# Substitutions in a nanobody directed at a RelE/ParE family toxin

The target was a bacterial toxin of the RelE/ParE family, part of a type II toxin-antitoxin system. The site lay along its C-terminal helix and extended to the preceding loop, neighboring strands and the start of an N-terminal helix. The binder was a 121-residue nanobody (VHH).

Target sequence: MHTIVETPVFMRSAKDARVTEAELDHIKDFLAHNPTAGDEMPGTGGARKVRFAARGKGKSGGYRVITFYSGEDIPVFLLDVYAKGEKIDLTQDEKNILRNILREIVETYRRTSS

Starting nanobody: QVQLVESGGGLVQAGGSLRLSCAASGRTFLIAYMGWFRQAPGKEREFVAVVNWIGGSTDYAHSVKGRFTISRDNAKNTVYLQMNSLKPEDTAVYYCAVGAGNIRGGDVDYWGQGTQVTVSS

Computed backbone of the complex, before any changes:
Amino acid sequence: MHTIVETPVFMRSAKDARVTEAELDHIKDFLAHNPTAGDEMPGTGGARKVRFAARGKGKSGGYRVITFYSGEDIPVFLLDVYAKGEKIDLTQDEKNILRNILREIVETYRRTSS
Amino acid sequence: QVQLVESGGGLVQAGGSLRLSCAASGRTFLIAYMGWFRQAPGKEREFVAVVNWIGGSTDYAHSVKGRFTISRDNAKNTVYLQMNSLKPEDTAVYYCAVGAGNIRGGDVDYWGQGTQVTVSS
């Protein structure tokens, strides 16, 4: 079981997409036990997309969560979330920037936890 | 891609205060550092302050430490620069800057268009 870290972007996007508390608890619990779930985003250095069903009365569709996990000594990071039907199609420059973000996440975490 | 919009600049007397804002939009998961640079006429653009969006730590140029405070509002993807005890030498165009790595070294991925701060004696 791994620690889950919610980034500022993830927290804002979850609110904007109206992810419920119950849905968020499910997302976090699942990823804490399954840190390598989902499909790798090519060229990003380890970001993944993970699908979750929407839960609650009258809901349909689901969510996609962008995650990052690099090893057992690092938490699973929740980078963003968006509703089903939205598409994230990164340019090569954006993939390179995200790769740098992921490297910075690891470096920042290891610096503060040692 | 990320867009940055600065606001809050203006004319103020020496000793006064201003609060600058920079709102980020677009693909904001591409941001790890947000901060401010400034450029006075005829001078090179210089670092002012930065916050690590991920870890929350802050850093400041020596010339502004103790007078300026950088802060963030996660709900709005916005960074603020509270500028107190302003001096005429603080007169400059202030630019919002973001990057995937620490921007203090000048490795900035996106810049704002700038907002003028003028401190009169």

Both chains were numbered sequentially, without an antibody numbering scheme. All structures, and every verdict on whether a substitution strengthened or weakened binding, came from computation rather than measurement. Each round tested one nanobody substitution against the parent, meaning the best design up to that point.

## Round 1: W53I

W53I, in CDR2, was computed to be favorable. Trp53 had rested against the toxin's Pro8, which the smaller isoleucine only grazed, while the backbone of framework residue Ala75 gained a hydrogen bond to the toxin's Arg12. Removing the bulky indole may have let the nanobody settle differently against the N-terminal helix. The substitution was carried forward.

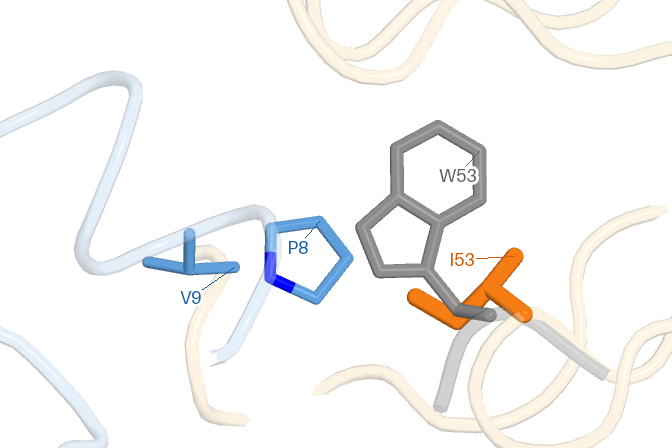
W53I beside the toxin's Pro8 and Val9, with the old side chain in gray, the new one in orange and target residues in blue. Here and below, any dashes link polar atoms that lie close in one sampled model; the text follows the consensus of the predictions, so the two can differ.

## Round 2: F29P

F29P, in CDR1, gave a large predicted loss. The parent's Phe29 lay among the toxin's Ile66, Asp80, Ile88, Leu90 and Leu98, a mostly hydrophobic cluster, and the variant could not be placed reliably on the target. Proline probably left much of this space empty, besides constraining the loop backbone.

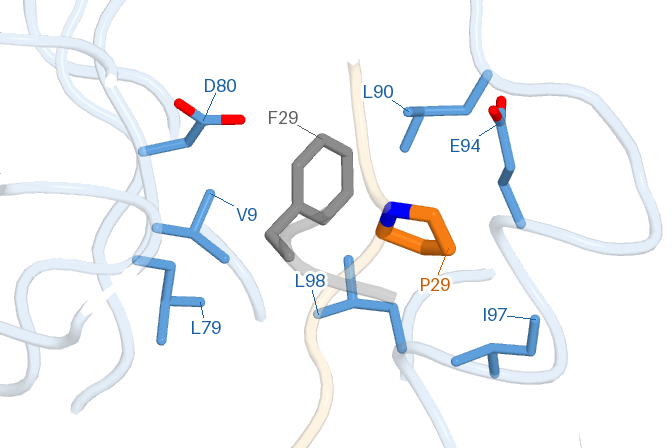
F29P with the toxin's Leu79, Asp80, Leu90 and Leu98.

## Round 3: Y33P

Predicted affinity fell sharply with Y33P, also in CDR1. Tyr33 had lain against the toxin's Glu104 and hydrogen-bonded to it, whereas no dependable complex emerged with proline. Proline has neither a hydroxyl to donate to a carboxylate nor the reach of an aromatic ring, which could explain the loss.

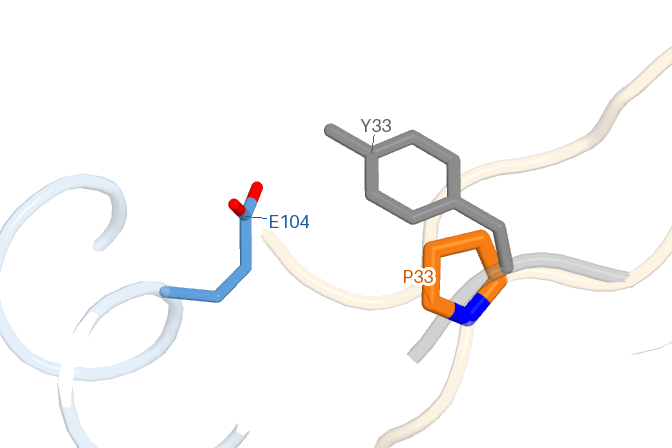
Y33P, laid onto the parent's pose, near the toxin's Glu104.

## Round 4: T28Y

The CDR1 variant T28Y was predicted to bind much worse. Thr28 had made only glancing contact with the toxin's Val9, yet tyrosine left the binding mode uncertain. So light a contact did not explain the result, although a large ring may have been hard to accommodate there.

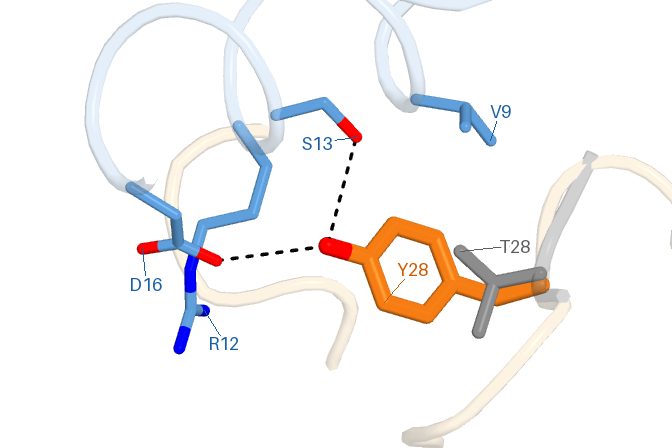
T28Y with the toxin's Val9, Arg12, Ser13 and Asp16.

## Round 5: F29K

F29K was computed to be strongly unfavorable. No convincing arrangement replaced the fit of Phe29 against the toxin's Ile66, Ile88, Leu90 and Leu98. Lysine might in principle have paired with the target's Asp80, but burying a charge on a flexible chain was probably a poor exchange for a flat, nonpolar ring.

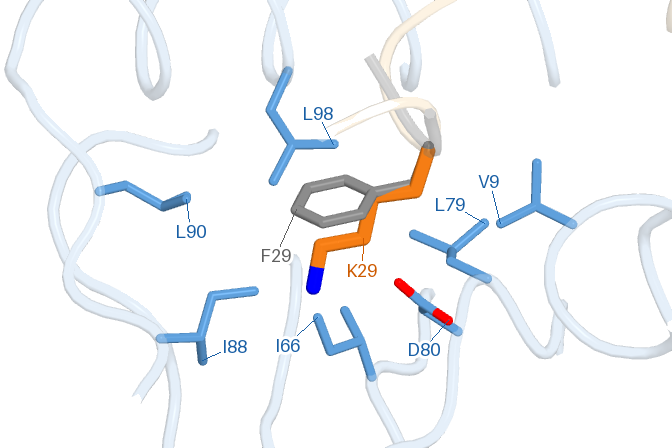
F29K, laid onto the parent's pose, among the toxin's Ile66, Asp80, Ile88, Leu90 and Leu98.

## Round 6: F29W

F29W was expected to hurt binding severely. Tryptophan preserved aromatic character, but the variant had no well-defined position on the toxin. The hydrophobic cluster around Phe29 therefore seemed to select for size and shape too, with the indole probably too broad to fit.

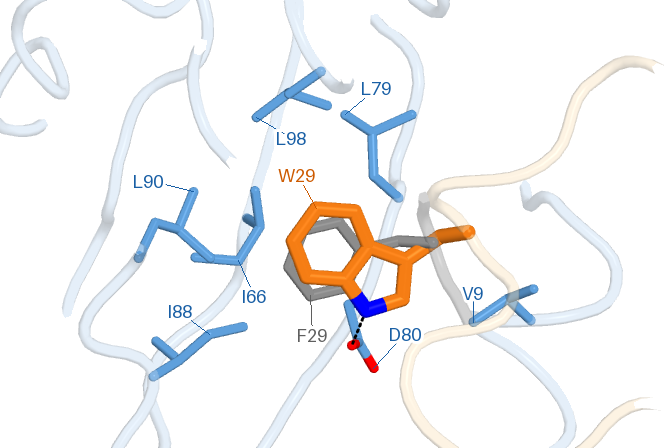
F29W among the toxin's Ile66, Asp80, Ile88, Leu90 and Leu98.

## Round 7: A32L

A32L, in CDR1, produced a predicted gain. Ala32 had scarcely reached the toxin's Ile101 and Glu104, whereas leucine nestled against both and against Ile105. The nanobody's Ile54 also gained contact with the toxin's Thr7. The longer side chain apparently filled unused space over a largely nonpolar face of the C-terminal helix. Leu32 joined Ile53 in the parent.

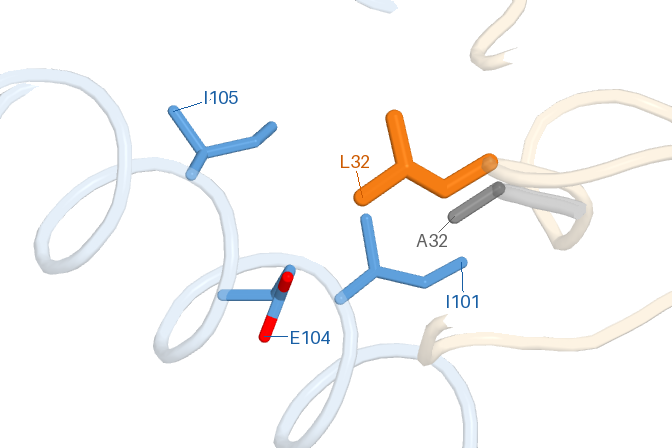
A32L against the toxin's Ile101, Glu104 and Ile105.

## Round 8: N102P

Predicted affinity rose with N102P, in CDR3. Asn102 had made no persistent contact with the target, and proline merely brushed the toxin's Glu104. That contact seemed too slight to account for the gain; proline may instead have steadied the loop in a suitable conformation. The parent now carried W53I, A32L and N102P.

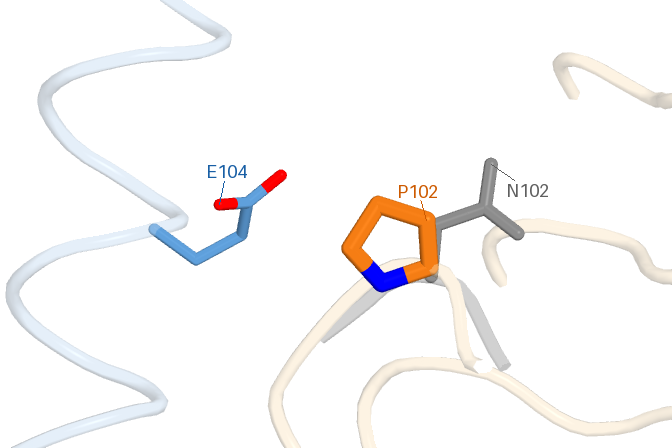
N102P near the toxin's Glu104.

## Round 9: A100F

A100F, in CDR3, was expected to hurt considerably. The nanobody's Ala100 had sat against the toxin's Asn100 and Ile101, and the phenylalanine variant yielded no trustworthy model of the complex. Because a methyl group already reached the helix here, there was probably no room for a ring.

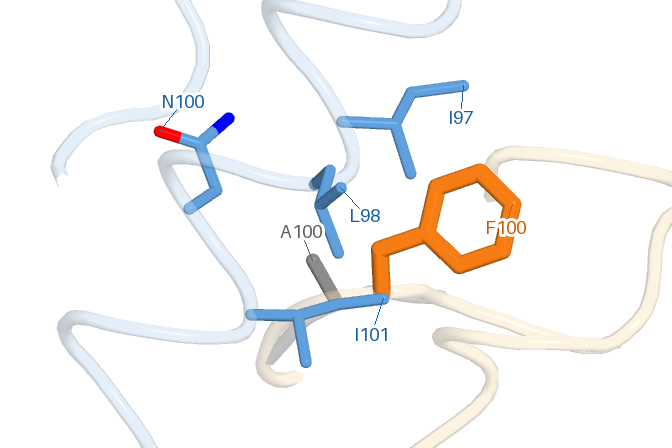
A100F, laid onto the parent's pose, beside the toxin's Ile97, Leu98, Asn100 and Ile101.

## Round 10: Y33N

Y33N brought a large predicted loss. The hydrogen bond and close contact between Tyr33 and the toxin's Glu104 disappeared, and asparagine formed no lasting interaction with the target. Although its amide can donate hydrogen bonds, it was probably too short. As with proline, the result suggested that tyrosine's reach and ring surface mattered.

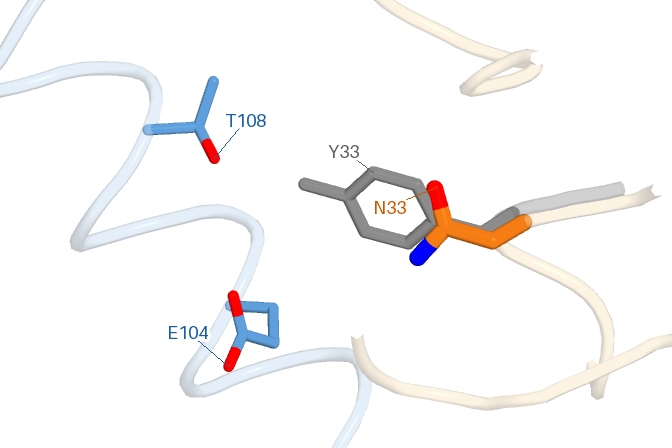
Y33N with the toxin's Glu104 and Thr108.

## Round 11: R27S

With R27S, in CDR1, predicted affinity dropped steeply. Arg27 had lain against the toxin's Glu94, formed a salt bridge with it and hydrogen-bonded to the backbone of Asp89. The serine variant could not be docked with any certainty. Short and uncharged, serine was presumably unable to link the target's loop and helix as arginine had.

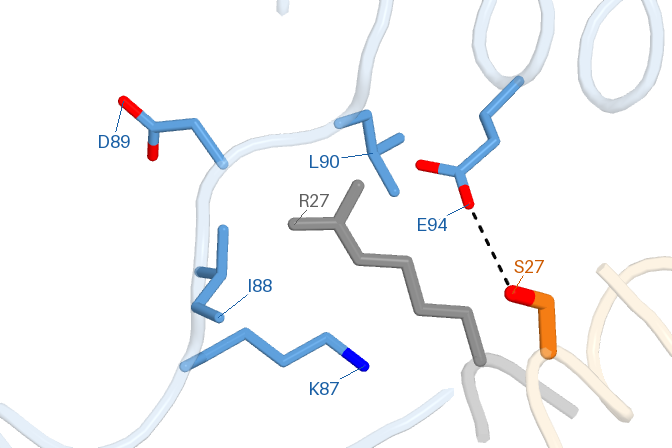
R27S with the toxin's Asp89, Leu90 and Glu94.

## Round 12: F29N

The F29N variant was predicted to bind far worse than the parent. With a small polar amide replacing the ring that had met the toxin's Ile66, Asp80, Ile88, Leu90 and Leu98, the complex was poorly defined. Taken with proline, lysine and tryptophan, this pointed to a need for both nonpolar surface and a close steric match.

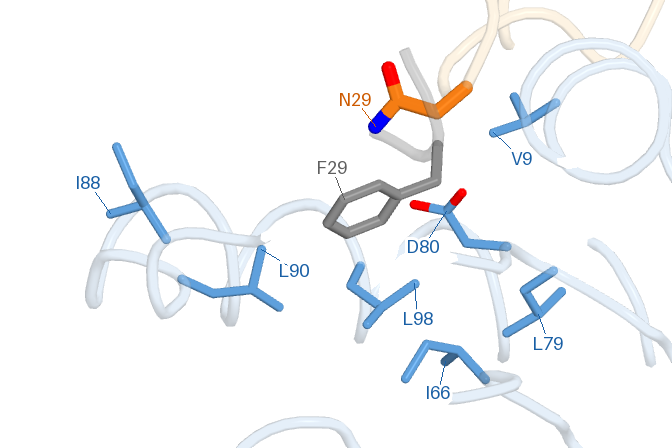
F29N among the toxin's Ile66, Asp80, Ile88, Leu90 and Leu98.

## Round 13: L30Y

L30Y, in CDR1, was computed to be highly unfavorable. Leu30 had fitted against Glu94, Ile97 and Leu98 on the toxin's C-terminal helix, but tyrosine gave no credible bound arrangement. A longer, rigid side chain with a polar tip likely suited this surface less well than a compact aliphatic one.

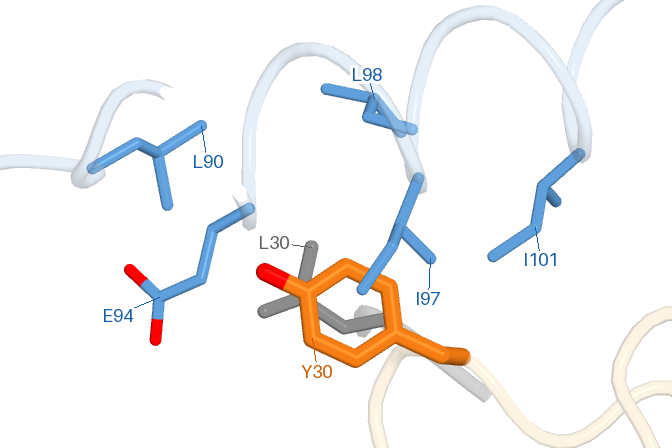
L30Y with the toxin's Glu94, Ile97, Leu98 and Ile101.

## Round 14: N52T

A large predicted loss followed N52T, in CDR2. Asn52 had been only marginally in contact with the toxin's Thr108, yet the placement of the threonine variant was unreliable. The contacts offered no explanation. Asparagine may have supported the shape of CDR2 in a way that β-branched threonine could not.

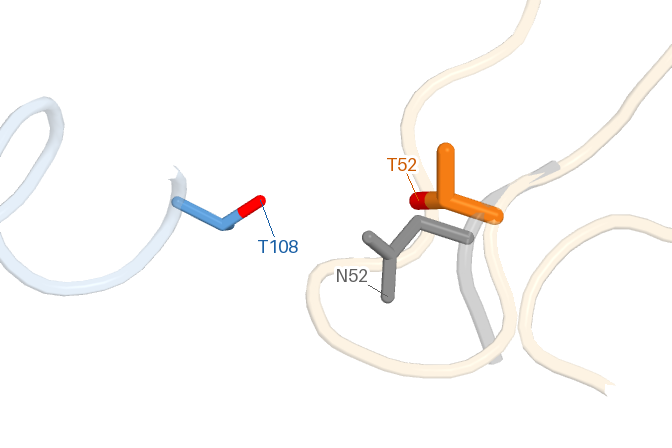
N52T near the toxin's Thr108.

## Round 15: D109L

D109L, in CDR3, was expected to hurt binding substantially. Leucine retained the aspartate's contact with the toxin's Ile97, and the nanobody's Pro102 came to rest more fully against Glu104 of the target. However, the nanobody's Gln1 lost its backbone hydrogen bond to the toxin's Glu94, and Phe29 lost contact with the toxin's Ile66 and Asp80. A seemingly better hydrophobic match may thus have shifted the binder at the expense of more valuable interactions.

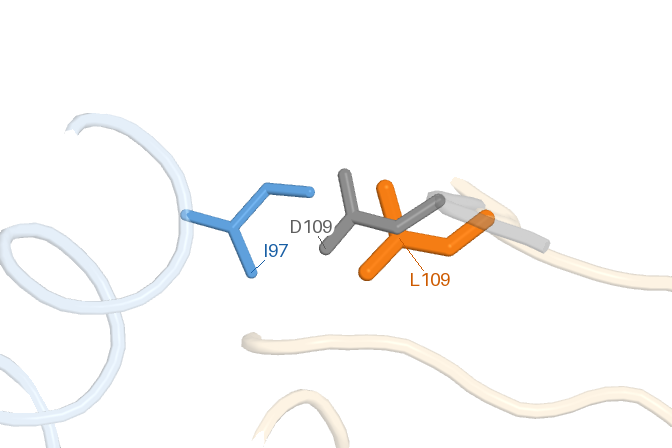
D109L beside the toxin's Ile97.

## Round 16: I54V

Predicted affinity fell with I54V, in CDR2. Ile54 had spanned the toxin's Thr7 and Ile105, whereas valine kept neither contact and only skimmed Pro8. One methylene shorter, it was apparently unable to bridge the N-terminal segment and the C-terminal helix.

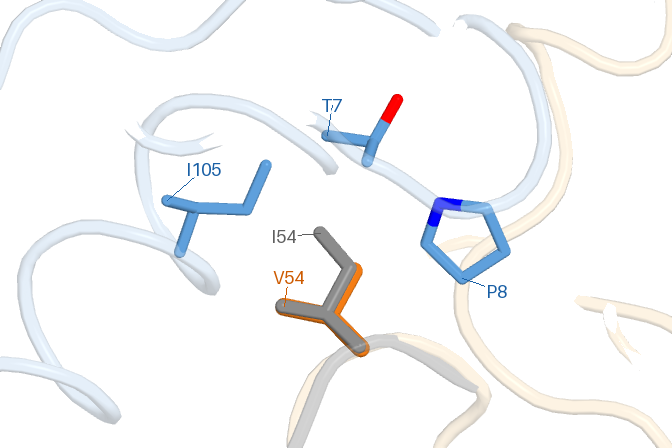
I54V with the toxin's Thr7, Pro8 and Ile105.

## Round 17: L32I

L32I was computed to be very unfavorable. Leu32 had covered the toxin's Ile101, Glu104 and Ile105, but its isomer left the complex without a reliable model. Since alanine had been tolerated and leucine favored, the likely problem was isoleucine's branch next to the backbone, which could have crowded the interface or distorted CDR1.

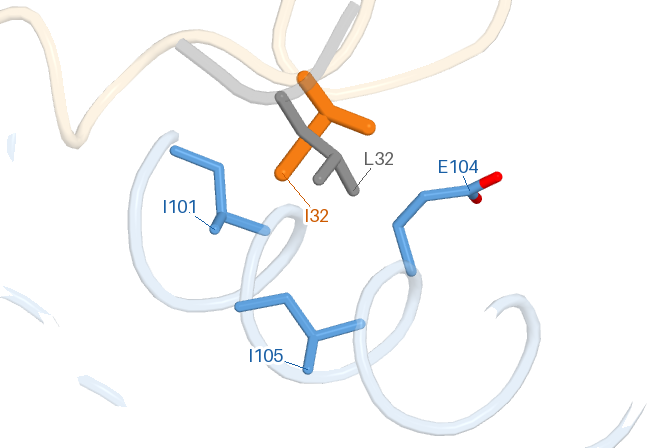
L32I against the toxin's Ile101, Glu104 and Ile105.

## The final design

The best design was the one reached in round 8, combining W53I, A32L and N102P. It was predicted to bind far better than the starting nanobody, and its interface was modelled with confidence.

Final nanobody: QVQLVESGGGLVQAGGSLRLSCAASGRTFLILYMGWFRQAPGKEREFVAVVNIIGGSTDYAHSVKGRFTISRDNAKNTVYLQMNSLKPEDTAVYYCAVGAGPIRGGDVDYWGQGTQVTVSS

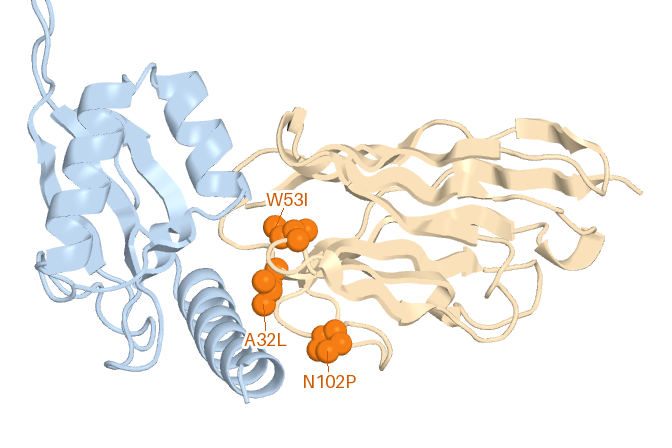
The final complex, with the toxin in pale blue, the nanobody in pale orange and the side chains changed by W53I, A32L and N102P as orange spheres.

## What the predictions favored at this site

CDR1 carried most of the modelled interface. The predictions favored phenylalanine at nanobody position 29, in the toxin's cluster of Ile66, Ile88, Leu90 and Leu98, and leucines at positions 30 and 32, along the helix face running from Ile97 to Ile105. On either side, long hydrogen-bond donors met the helix's acidic residues: the nanobody's Arg27 paired with Glu94, and its Tyr33 with Glu104.

Elsewhere on the binder, the predictions preferred isoleucine to tryptophan at position 53, isoleucine to valine at 54, and proline to asparagine at 102. They supported keeping alanine at 100, close against the helix, along with Thr28, Asn52 and Asp109.

The changes to avoid, by these predictions, were large aromatic residues at binder positions 28, 30 and 100, shorter side chains at 27, 33 and 54, β-branching at 32 and 52, leucine at 109, and every replacement tried for Phe29. Added hydrophobic surface appeared to help only where there was room for it and its shape matched the toxin.